The target is an Hpt domain-containing protein from a Leptospiraceae bacterium, and the binder is a nanobody.

Target sequence: MGDLTSIIDPVKMEELRKLGGDTNEFLLELLNNYQSRFAELITEIEGHHNAGNLDGLRRSVHSLKGATVSLGLLNISRIIKDLDAEVKQANVDNVETSIKAMRDLEPELLELIAALQ

Starting nanobody: EVQLVESGGGLVQTGGSLRLSCTASGSISSFNRMGWYRQVPGTQYELVAGITSDGSTKYEDSVKGRFTISRDNAKNTLYLQMNSLKPEDTGMYYCAGVNLKLVEQSWGQGTQVTVSS

Predicted complex (target, then binder):
């Protein structure tokens, strides 16, 4: 199982639990919605990158960053924060690598969701 | 992205009342849940009161019967009526809202409430 504090910021996790009334139900609802949102935004990021659509790329990267950071997801946040800064500077060199790295972290997201059931 | 701004804080004597307002830059009807949080410096945030889009409310035990949360979707404003204030109610009060579909949360910058003996 590992230590969940390597996956999600424990301060943010507790804040979100308390917003839901001191159960995991609301946090789980957020994380399940994030899983779907993550898949949608990754597809958008890929599509915009492949099309050379820098404005679309910036918007979709920014949206993924917002959702990821708001949940305190530590490892995905590190990647998406760097990518957001890069695409703001019109640097698209690491988009494909960043997508792969974030996809490789989906199992730890599933581990977190399972641990909170 | 909806921004939240709190107002109505201040200095009040024990037994007094304050009404906090949280005004949004856009529609609060998109928030599935909203709440008021408070923090004494050096401590963790605690939920004071929460309200869902269907109008269900929750209160921290120490404020039940004294505080009332309400929302006015037409004015895009969340309120916290605070009666019978005690020195232990002193803290920075924050308004927050969560959009579950987009996995977005918004937090205000806070308003100070100080209750003197």
């Amino acid at each position: 199982m590992g230590d969940l504090t390597s996956i999600i910021d424990p301060v943010k996790m507790e804040e979100l639990r308390k917003l839901g009334g001191d159960t995991n139900e609301f946090l789980l609802e957020l994380l399940n919605n994030y899983q779907s949102r993550f898949a949608e935004l990754i597809t958008e990021i890929e599509g915009h990158h492949n099309a050379g659509n820098l404005d679309g790329l910036r918007r979709s990267v920014h949206s993924l960053k917002g959702a990821t950071v708001s949940l305190g997801l530590l490892n995905i946040s590190r990647i998406i924060k760097d990518l957001d800064a890069e695409v703001k500077q019109a640097n698209v060199d690491n988009v494909e690598t960043s997508i792969k790295a974030m996809r490789d972290l989906e199992p730890e997201l599933l581990e977190l969701i399972a641990a909170l059931q | 992205e909806v921004q939240l701004v709190e107002s109505g804080g201040g200095l009040v004597q024990t037994g007094g009342s304050l009404r906090l307002s949280c005004t949004a830059s856009g529609s609060i009807s998109s928030f599935n849940r909203m709440g008021w949080y408070r923090q004494v410096p050096g401590t963790q945030y605690e939920l004071v009161a929460g309200i869902t889009s269907d109008g269900s409310t929750k209160y921290e035990d120490s404020v039940k019967g004294r505080f009332t949360i309400s929302r006015d979707n037409a004015k895009n404003t969340l309120y916290l009526q605070m009666n019978s204030l005690k020195p232990e109610d002193t803290g920075m009060y924050y308004c927050a809202g969560v959009n579950l579909k987009l996995v977005e949360q918004s937090w205000g910058q806070g308003t100070q409430v100080t209750v003197s003996s």

The starting design sits against a mostly helical face. In CDR3, V98 packs on target F26, L100 on target E29 and L30, and V103 on target N33, Y34, A67 and L71. Q105 hydrogen-bonds to the backbone of target S70. In CDR1, R33 lies against target F26 and forms a salt bridge with target E29, while framework Y37 engages target L19.

All structures and binding effects here are computed, not measured. Residues are numbered sequentially along each chain, without an antibody scheme, and mutations always refer to the binder.

## Design 1: L100→S, Q105→F

The predicted outcome for L100→S with Q105→F, compared with the start, is a gain. S100 gives up packing on target L30 but hydrogen-bonds to target E29, as binder N32 now does too. F105 trades a backbone hydrogen bond for packing on target L16 and S70, which plausibly suits an aromatic ring. Either mutation could be responsible, and both carry forward into the running best.

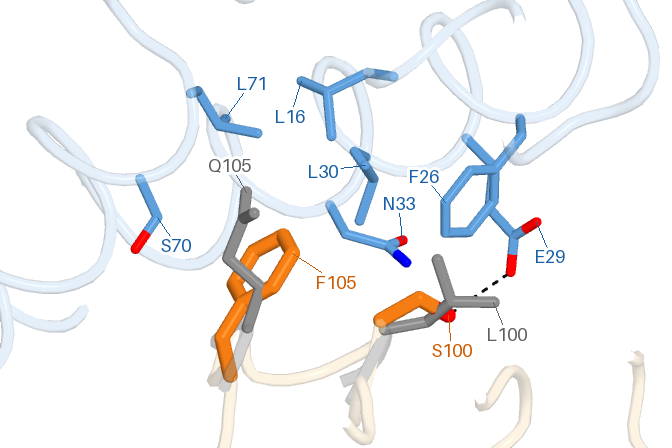
L100→S and Q105→F with target L16, E29, N33 and S70, showing old side chains in gray, new ones in orange and target residues in blue. Here and below, any dashes link polar atoms that lie close in one sampled model; only those that persist from model to model count as bonds in the text.

## Design 2: R33→I, L102→K, V103→T

Predicted affinity for the R33→I, L102→K, V103→T variant goes down sharply. The model cannot place this binder reliably. Threonine brings a hydroxyl to valine's largely nonpolar site, and lysine puts positive charge near target R37, but neither effect can be separated from the loss of binder R33.

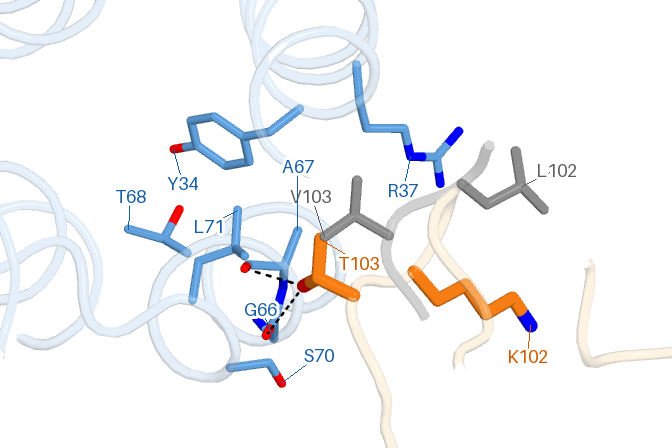
V103→T and L102→K with target Y34, R37, A67 and L71.

## Design 3: R33→Y, K58→N, V103→F

The computed effect of R33→Y, K58→N and V103→F on binding is strongly unfavorable. No dependable complex emerges. Asparagine cannot keep the salt bridge from CDR2's K58 to target D22, and phenylalanine may crowd valine's site.

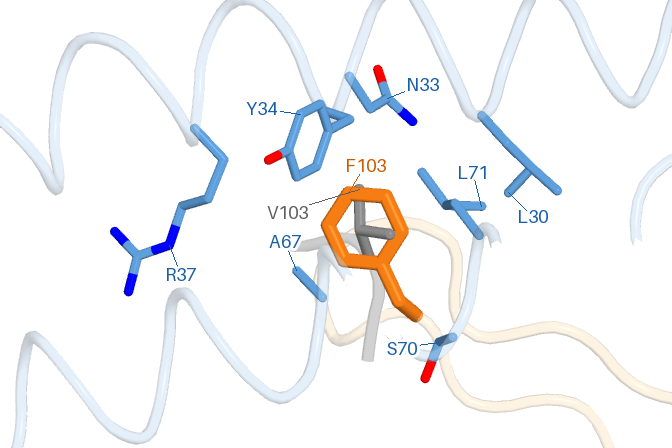
V103→F with target L30, Y34, A67 and L71.

## Design 4: N32→F, S100→A, V103→T

Within the binder, N32→F, S100→A and V103→T greatly decrease predicted affinity. The binding geometry becomes uncertain. The first two remove side chains that hydrogen-bond to target E29, and the third makes a packing residue more polar, so there are several possible causes.

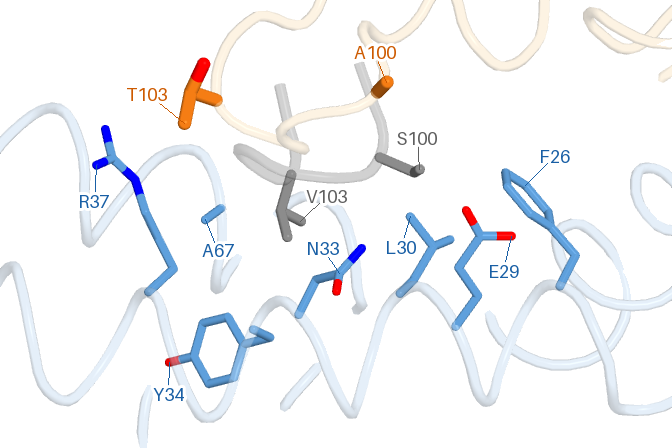
V103→T and S100→A laid onto the earlier pose, with target E29, N33, Y34 and A67.

## Design 5: N32→H, L102→W

The binder is changed by N32→H and L102→W, and what follows for modelled binding is severe impairment. No pose is trustworthy. Histidine may not reproduce asparagine's hydrogen bond to target E29, and tryptophan adds bulk where leucine only grazes target R37 and A67.

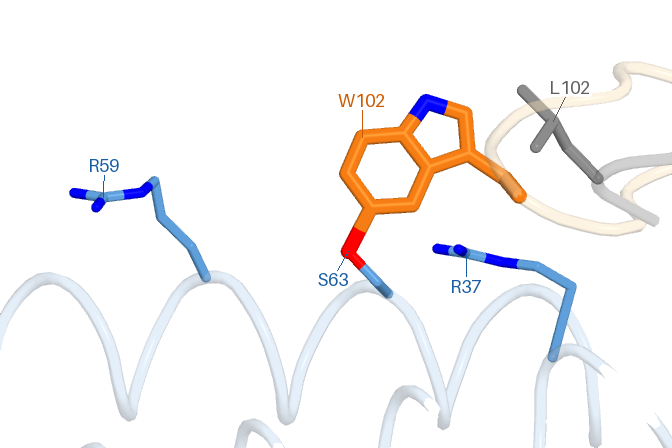
L102→W with target R37, R59 and S63.

## Design 6: F105→Y

With the running best as the baseline, F105→Y lowers predicted affinity. Tyrosine keeps target L16, reaches L19 and hydrogen-bonds to E15, but leaves S70. Binder N32 also loses its hydrogen bond to target E29, and S100 its packing there. The hydroxyl seems to shift the interface at a cost its new bond does not repay.

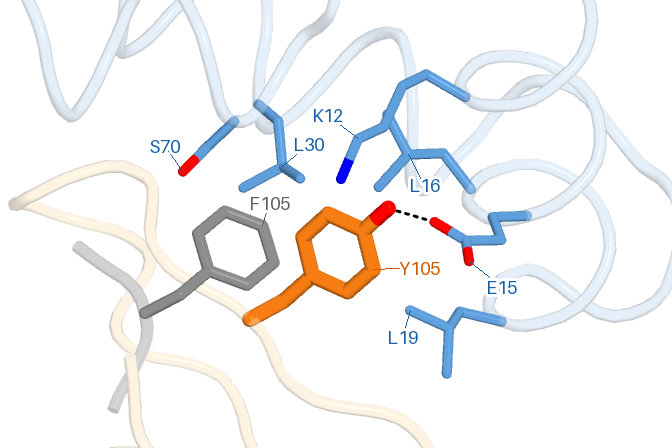
F105→Y with target E15, L16, L19 and S70.

## Design 7: V103→D

The predicted outcome for V103→D, against the running best, is a large loss. This mutation alone leaves the binder without a credible pose. Valine sits among target N33, Y34, A67 and L71, where a carboxylate would probably shed water with little compensation.

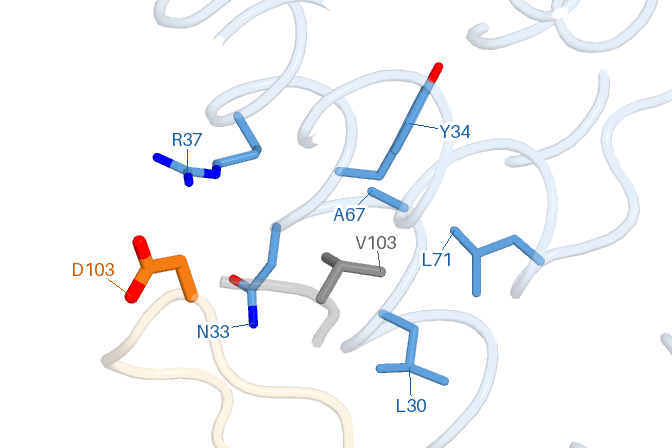
V103→D laid onto the earlier pose, with target N33, Y34, A67 and L71.

## Design 8: V103→I

Predicted affinity for the V103→I variant goes up. Isoleucine keeps target A67 and L71 and exchanges N33 and Y34 for L30, suggesting that one extra carbon fills the hydrophobic site better. Elsewhere, binder Y37 regains its hydrogen bond to the target L19 backbone, S100 adds one to target N33, and F105 reaches target F26. I103 joins the running best.

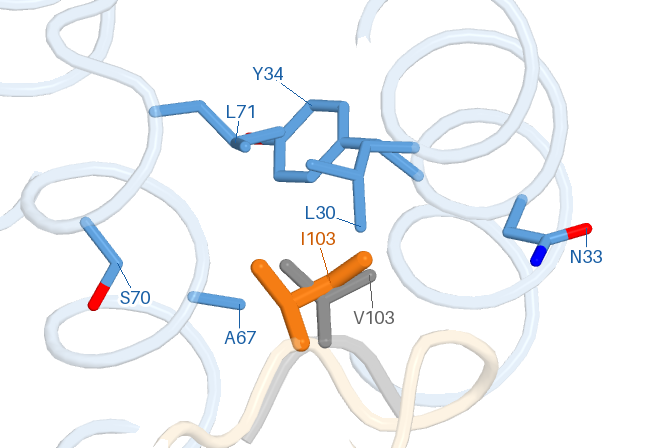
V103→I with target L30, Y34, A67 and L71.

## Design 9: S100→P, F105→G

The computed effect of S100→P with F105→G is strongly unfavorable. The model finds no convincing placement. Proline removes serine's hydroxyl and constrains the loop, while glycine removes the ring that covers target L16, F26 and L30.

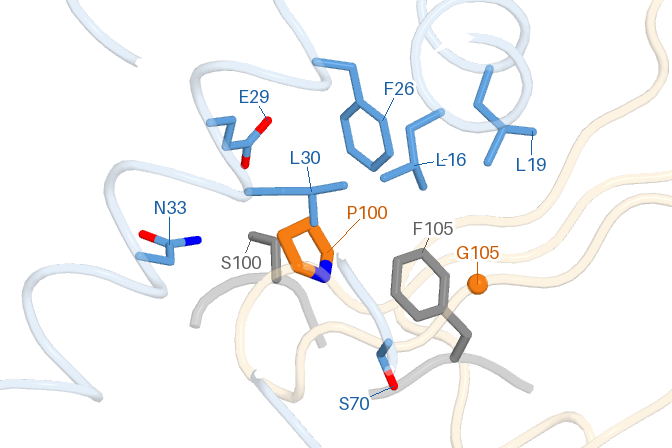
S100→P and F105→G with target L16, F26, E29, L30 and N33.

## Design 10: L102→S

Within the binder, L102→S decreases predicted affinity. Leucine packs on target R37, whereas serine only brushes R37 and A67. The shorter side chain probably loses useful contact with arginine's hydrocarbon stem.

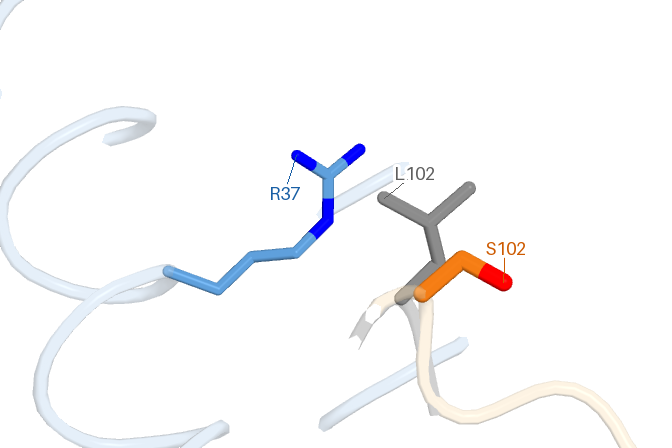
L102→S with target R37.

## Design 11: R33→T, S100→G, K101→Y

The binder is changed by R33→T, S100→G and K101→Y, and modelled binding is badly impaired. Its position is unresolved. Binder K101 has little target contact to lose, but the other mutations remove a salt bridge to target E29 and side-chain hydrogen bonds to target E29 and N33, with no obvious replacement.

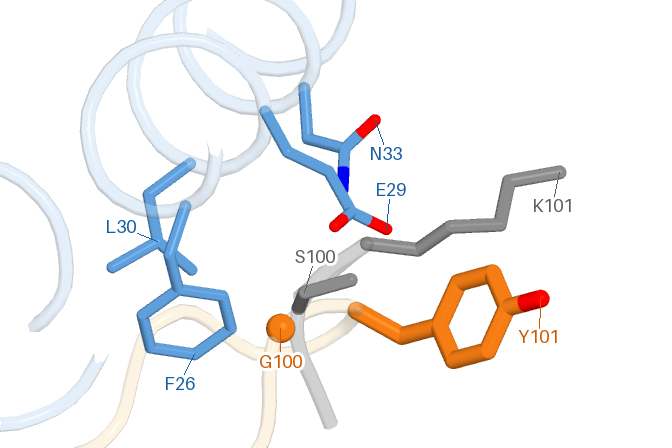
S100→G and K101→Y with target F26, E29, L30 and N33.

## Design 12: L102→I, I103→D, F105→M

Relative to the running best, L102→I, I103→D and F105→M lower predicted affinity steeply. No reliable pose remains. Aspartate at 103 is disruptive alone in design 7 and may suffice here, so this says little about the other two mutations.

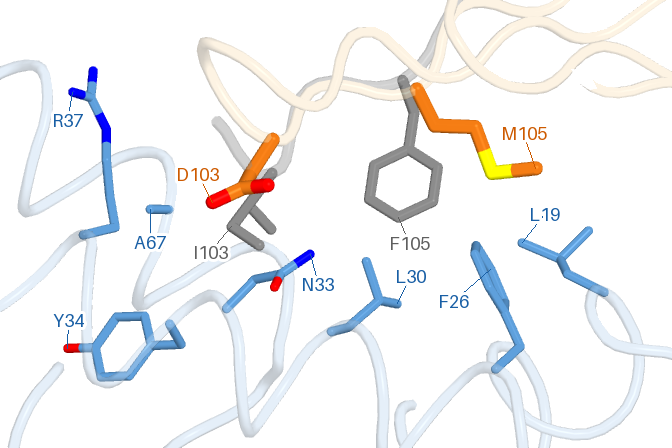
I103→D and F105→M laid onto the earlier pose, with target L19, F26, L30, Y34 and A67.

## Design 13: S100→R, L102→V, F105→S

The predicted outcome for S100→R, L102→V and F105→S is a large loss against the running best. The complex is poorly defined. Arginine could in principle pair with target E29, but valine shortens the side chain facing target R37 and serine removes a hydrophobic ring.

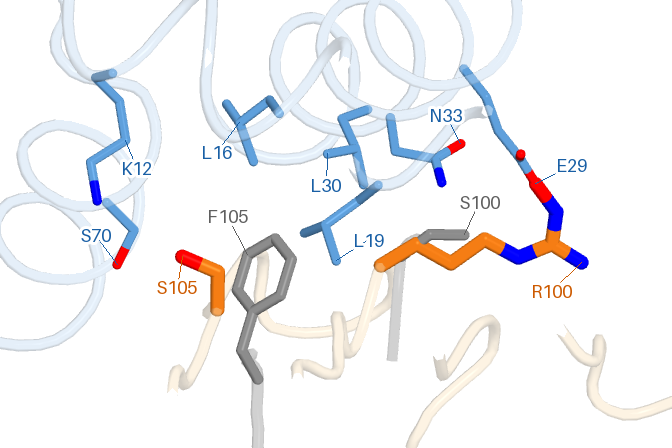
S100→R and F105→S with target L16, L19, E29, L30 and N33.

## Design 14: L102→I, I103→Y

Predicted affinity for the L102→I, I103→Y variant falls far. The binder has no clear placement. Tyrosine may be too bulky for the space by target L30, A67 and L71, echoing phenylalanine in design 3, although neither ring is tested alone.

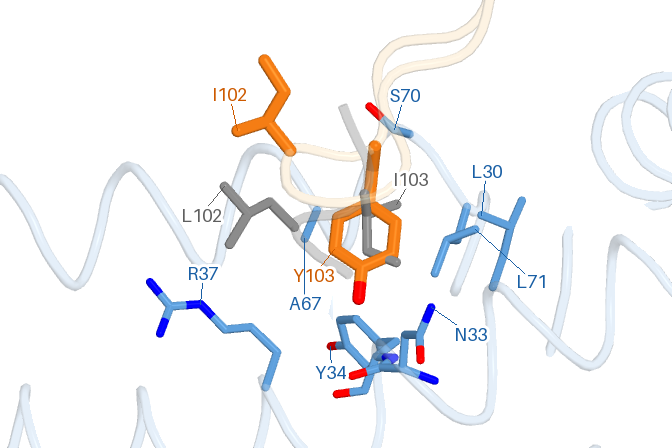
I103→Y and L102→I with target L30, R37, A67 and L71.

## Design 15: I103→R, F105→G

The computed effect of I103→R with F105→G is strongly unfavorable. The model does not settle on an interface. Two hydrophobic contacts are replaced at once, one by a long charged side chain and the other by no side chain at all.

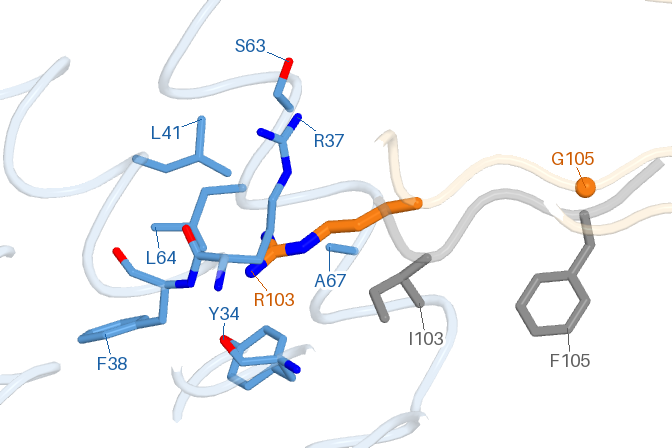
I103→R and F105→G laid onto the earlier pose, with target Y34, R37, L64 and A67.

## Design 16: R33→Y, S100→P, L102→E

Within the binder, R33→Y, S100→P and L102→E greatly decrease predicted affinity. The pose is again uncertain. Glutamate might pair with target R37, but any benefit is hidden in a design that also removes two polar partners of target E29 and stiffens CDR3.

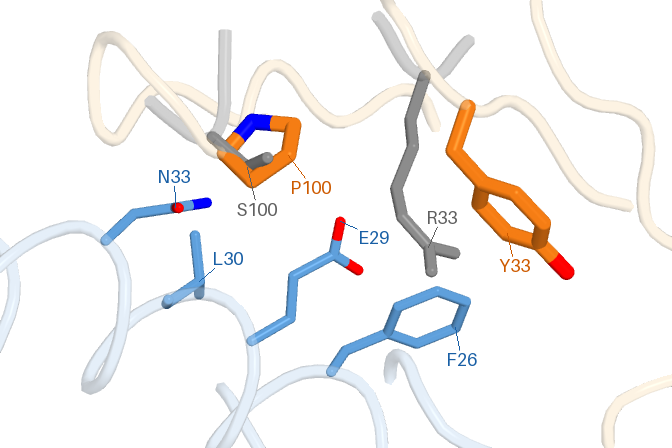
S100→P and R33→Y with target F26, E29, L30 and N33.

## Design 17: S29→D, R33→W, S100→F

The binder is changed by S29→D, R33→W and S100→F, and what follows for modelled binding is strong enhancement. W33 keeps packing on target F26 but gives up the salt bridge to E29. F100 replaces hydrogen bonds with packing on target F26, E29, L30 and N33. Binder I103 adds target N33 and Y34, while binder V98 and F105 leave target F26.

Aromatic packing around target F26 apparently outweighs the lost polar bonds, though no mutation is isolated. Binder position 29, in CDR1, has no steady target contact before or after. All three mutations enter the running best.

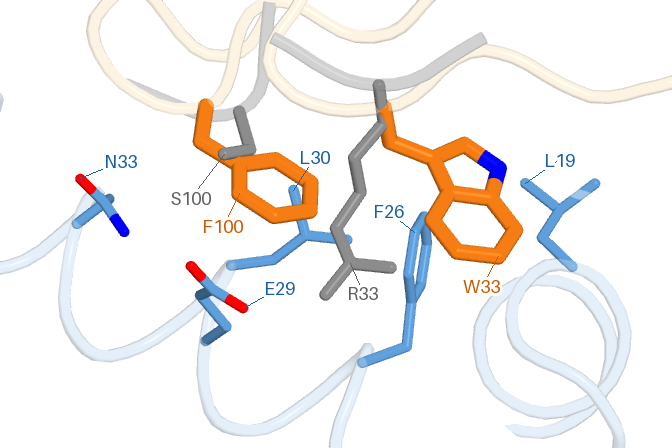
S100→F and R33→W with target F26, E29, L30 and N33.

## Design 18: L102→W, F105→Y

With the running best as the baseline, L102→W and F105→Y lower predicted affinity sharply. W102 still packs on target R37. Y105 again hydrogen-bonds to target E15, keeping L16 and L19 but leaving L30, S70 and L71. Binder K58 loses its hydrogen bond to the target G20 backbone, and F100 exchanges packing on target N33 for a backbone hydrogen bond.

New packing by binder Y45 on target K18 and binder V98 on target L19 does not compensate. The shift resembles design 6, although tryptophan may share the blame.

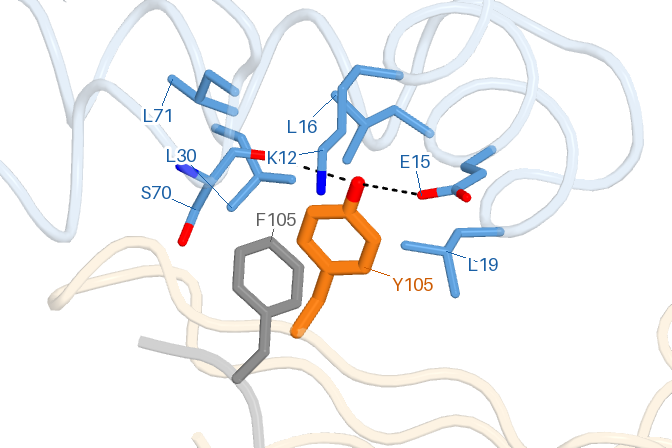
F105→Y with target E15, L16, L19, L30, S70 and L71.

## The resulting design

The best overall is design 17, which carries S29→D, R33→W, L100→F, V103→I and Q105→F relative to the start. It is predicted to bind far better than the starting nanobody, and its interface is modelled with confidence.

Final nanobody: EVQLVESGGGLVQTGGSLRLSCTASGSIDSFNWMGWYRQVPGTQYELVAGITSDGSTKYEDSVKGRFTISRDNAKNTLYLQMNSLKPEDTGMYYCAGVNFKLIEFSWGQGTQVTVSS

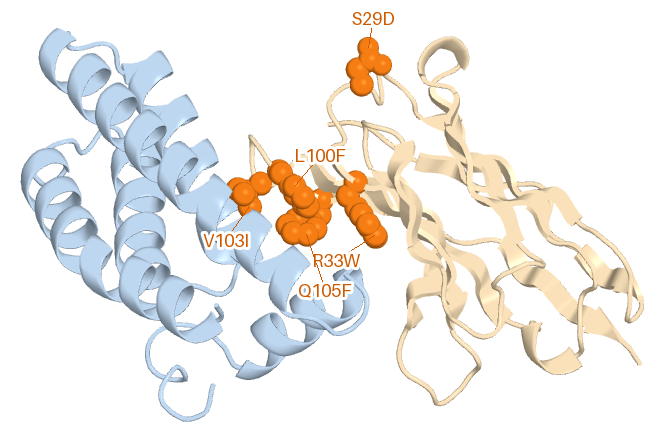
The whole final complex, with the target in pale blue, the binder in pale orange and side chains that differ from the start as orange spheres.

The predictions favor hydrophobic coverage of this helical face, led by CDR3. Binder position 103 suits a branched aliphatic side chain against target L30, Y34, A67 and L71, with isoleucine ahead of valine. Position 105 favors phenylalanine over tyrosine, spanning target L16, L19, L30, S70 and L71. Leucine at 102 does better than serine against target R37. F100 and W33 are favored together around target F26, in a design that needs no salt bridge to target E29.

The supporting contacts are worth preserving: binder Y37 and W107 on target L19, and hydrogen bonds from binder Q44 to target K18 and binder K58 to the target G20 backbone.

The clearest things to avoid are aspartate at 103, tyrosine at 105 and serine at 102, each unfavorable on its own. Other polar or aromatic residues at 103, proline or glycine at 100, and very small residues at 105 also fare poorly in the predictions, but only alongside other mutations, so the case against them is less certain.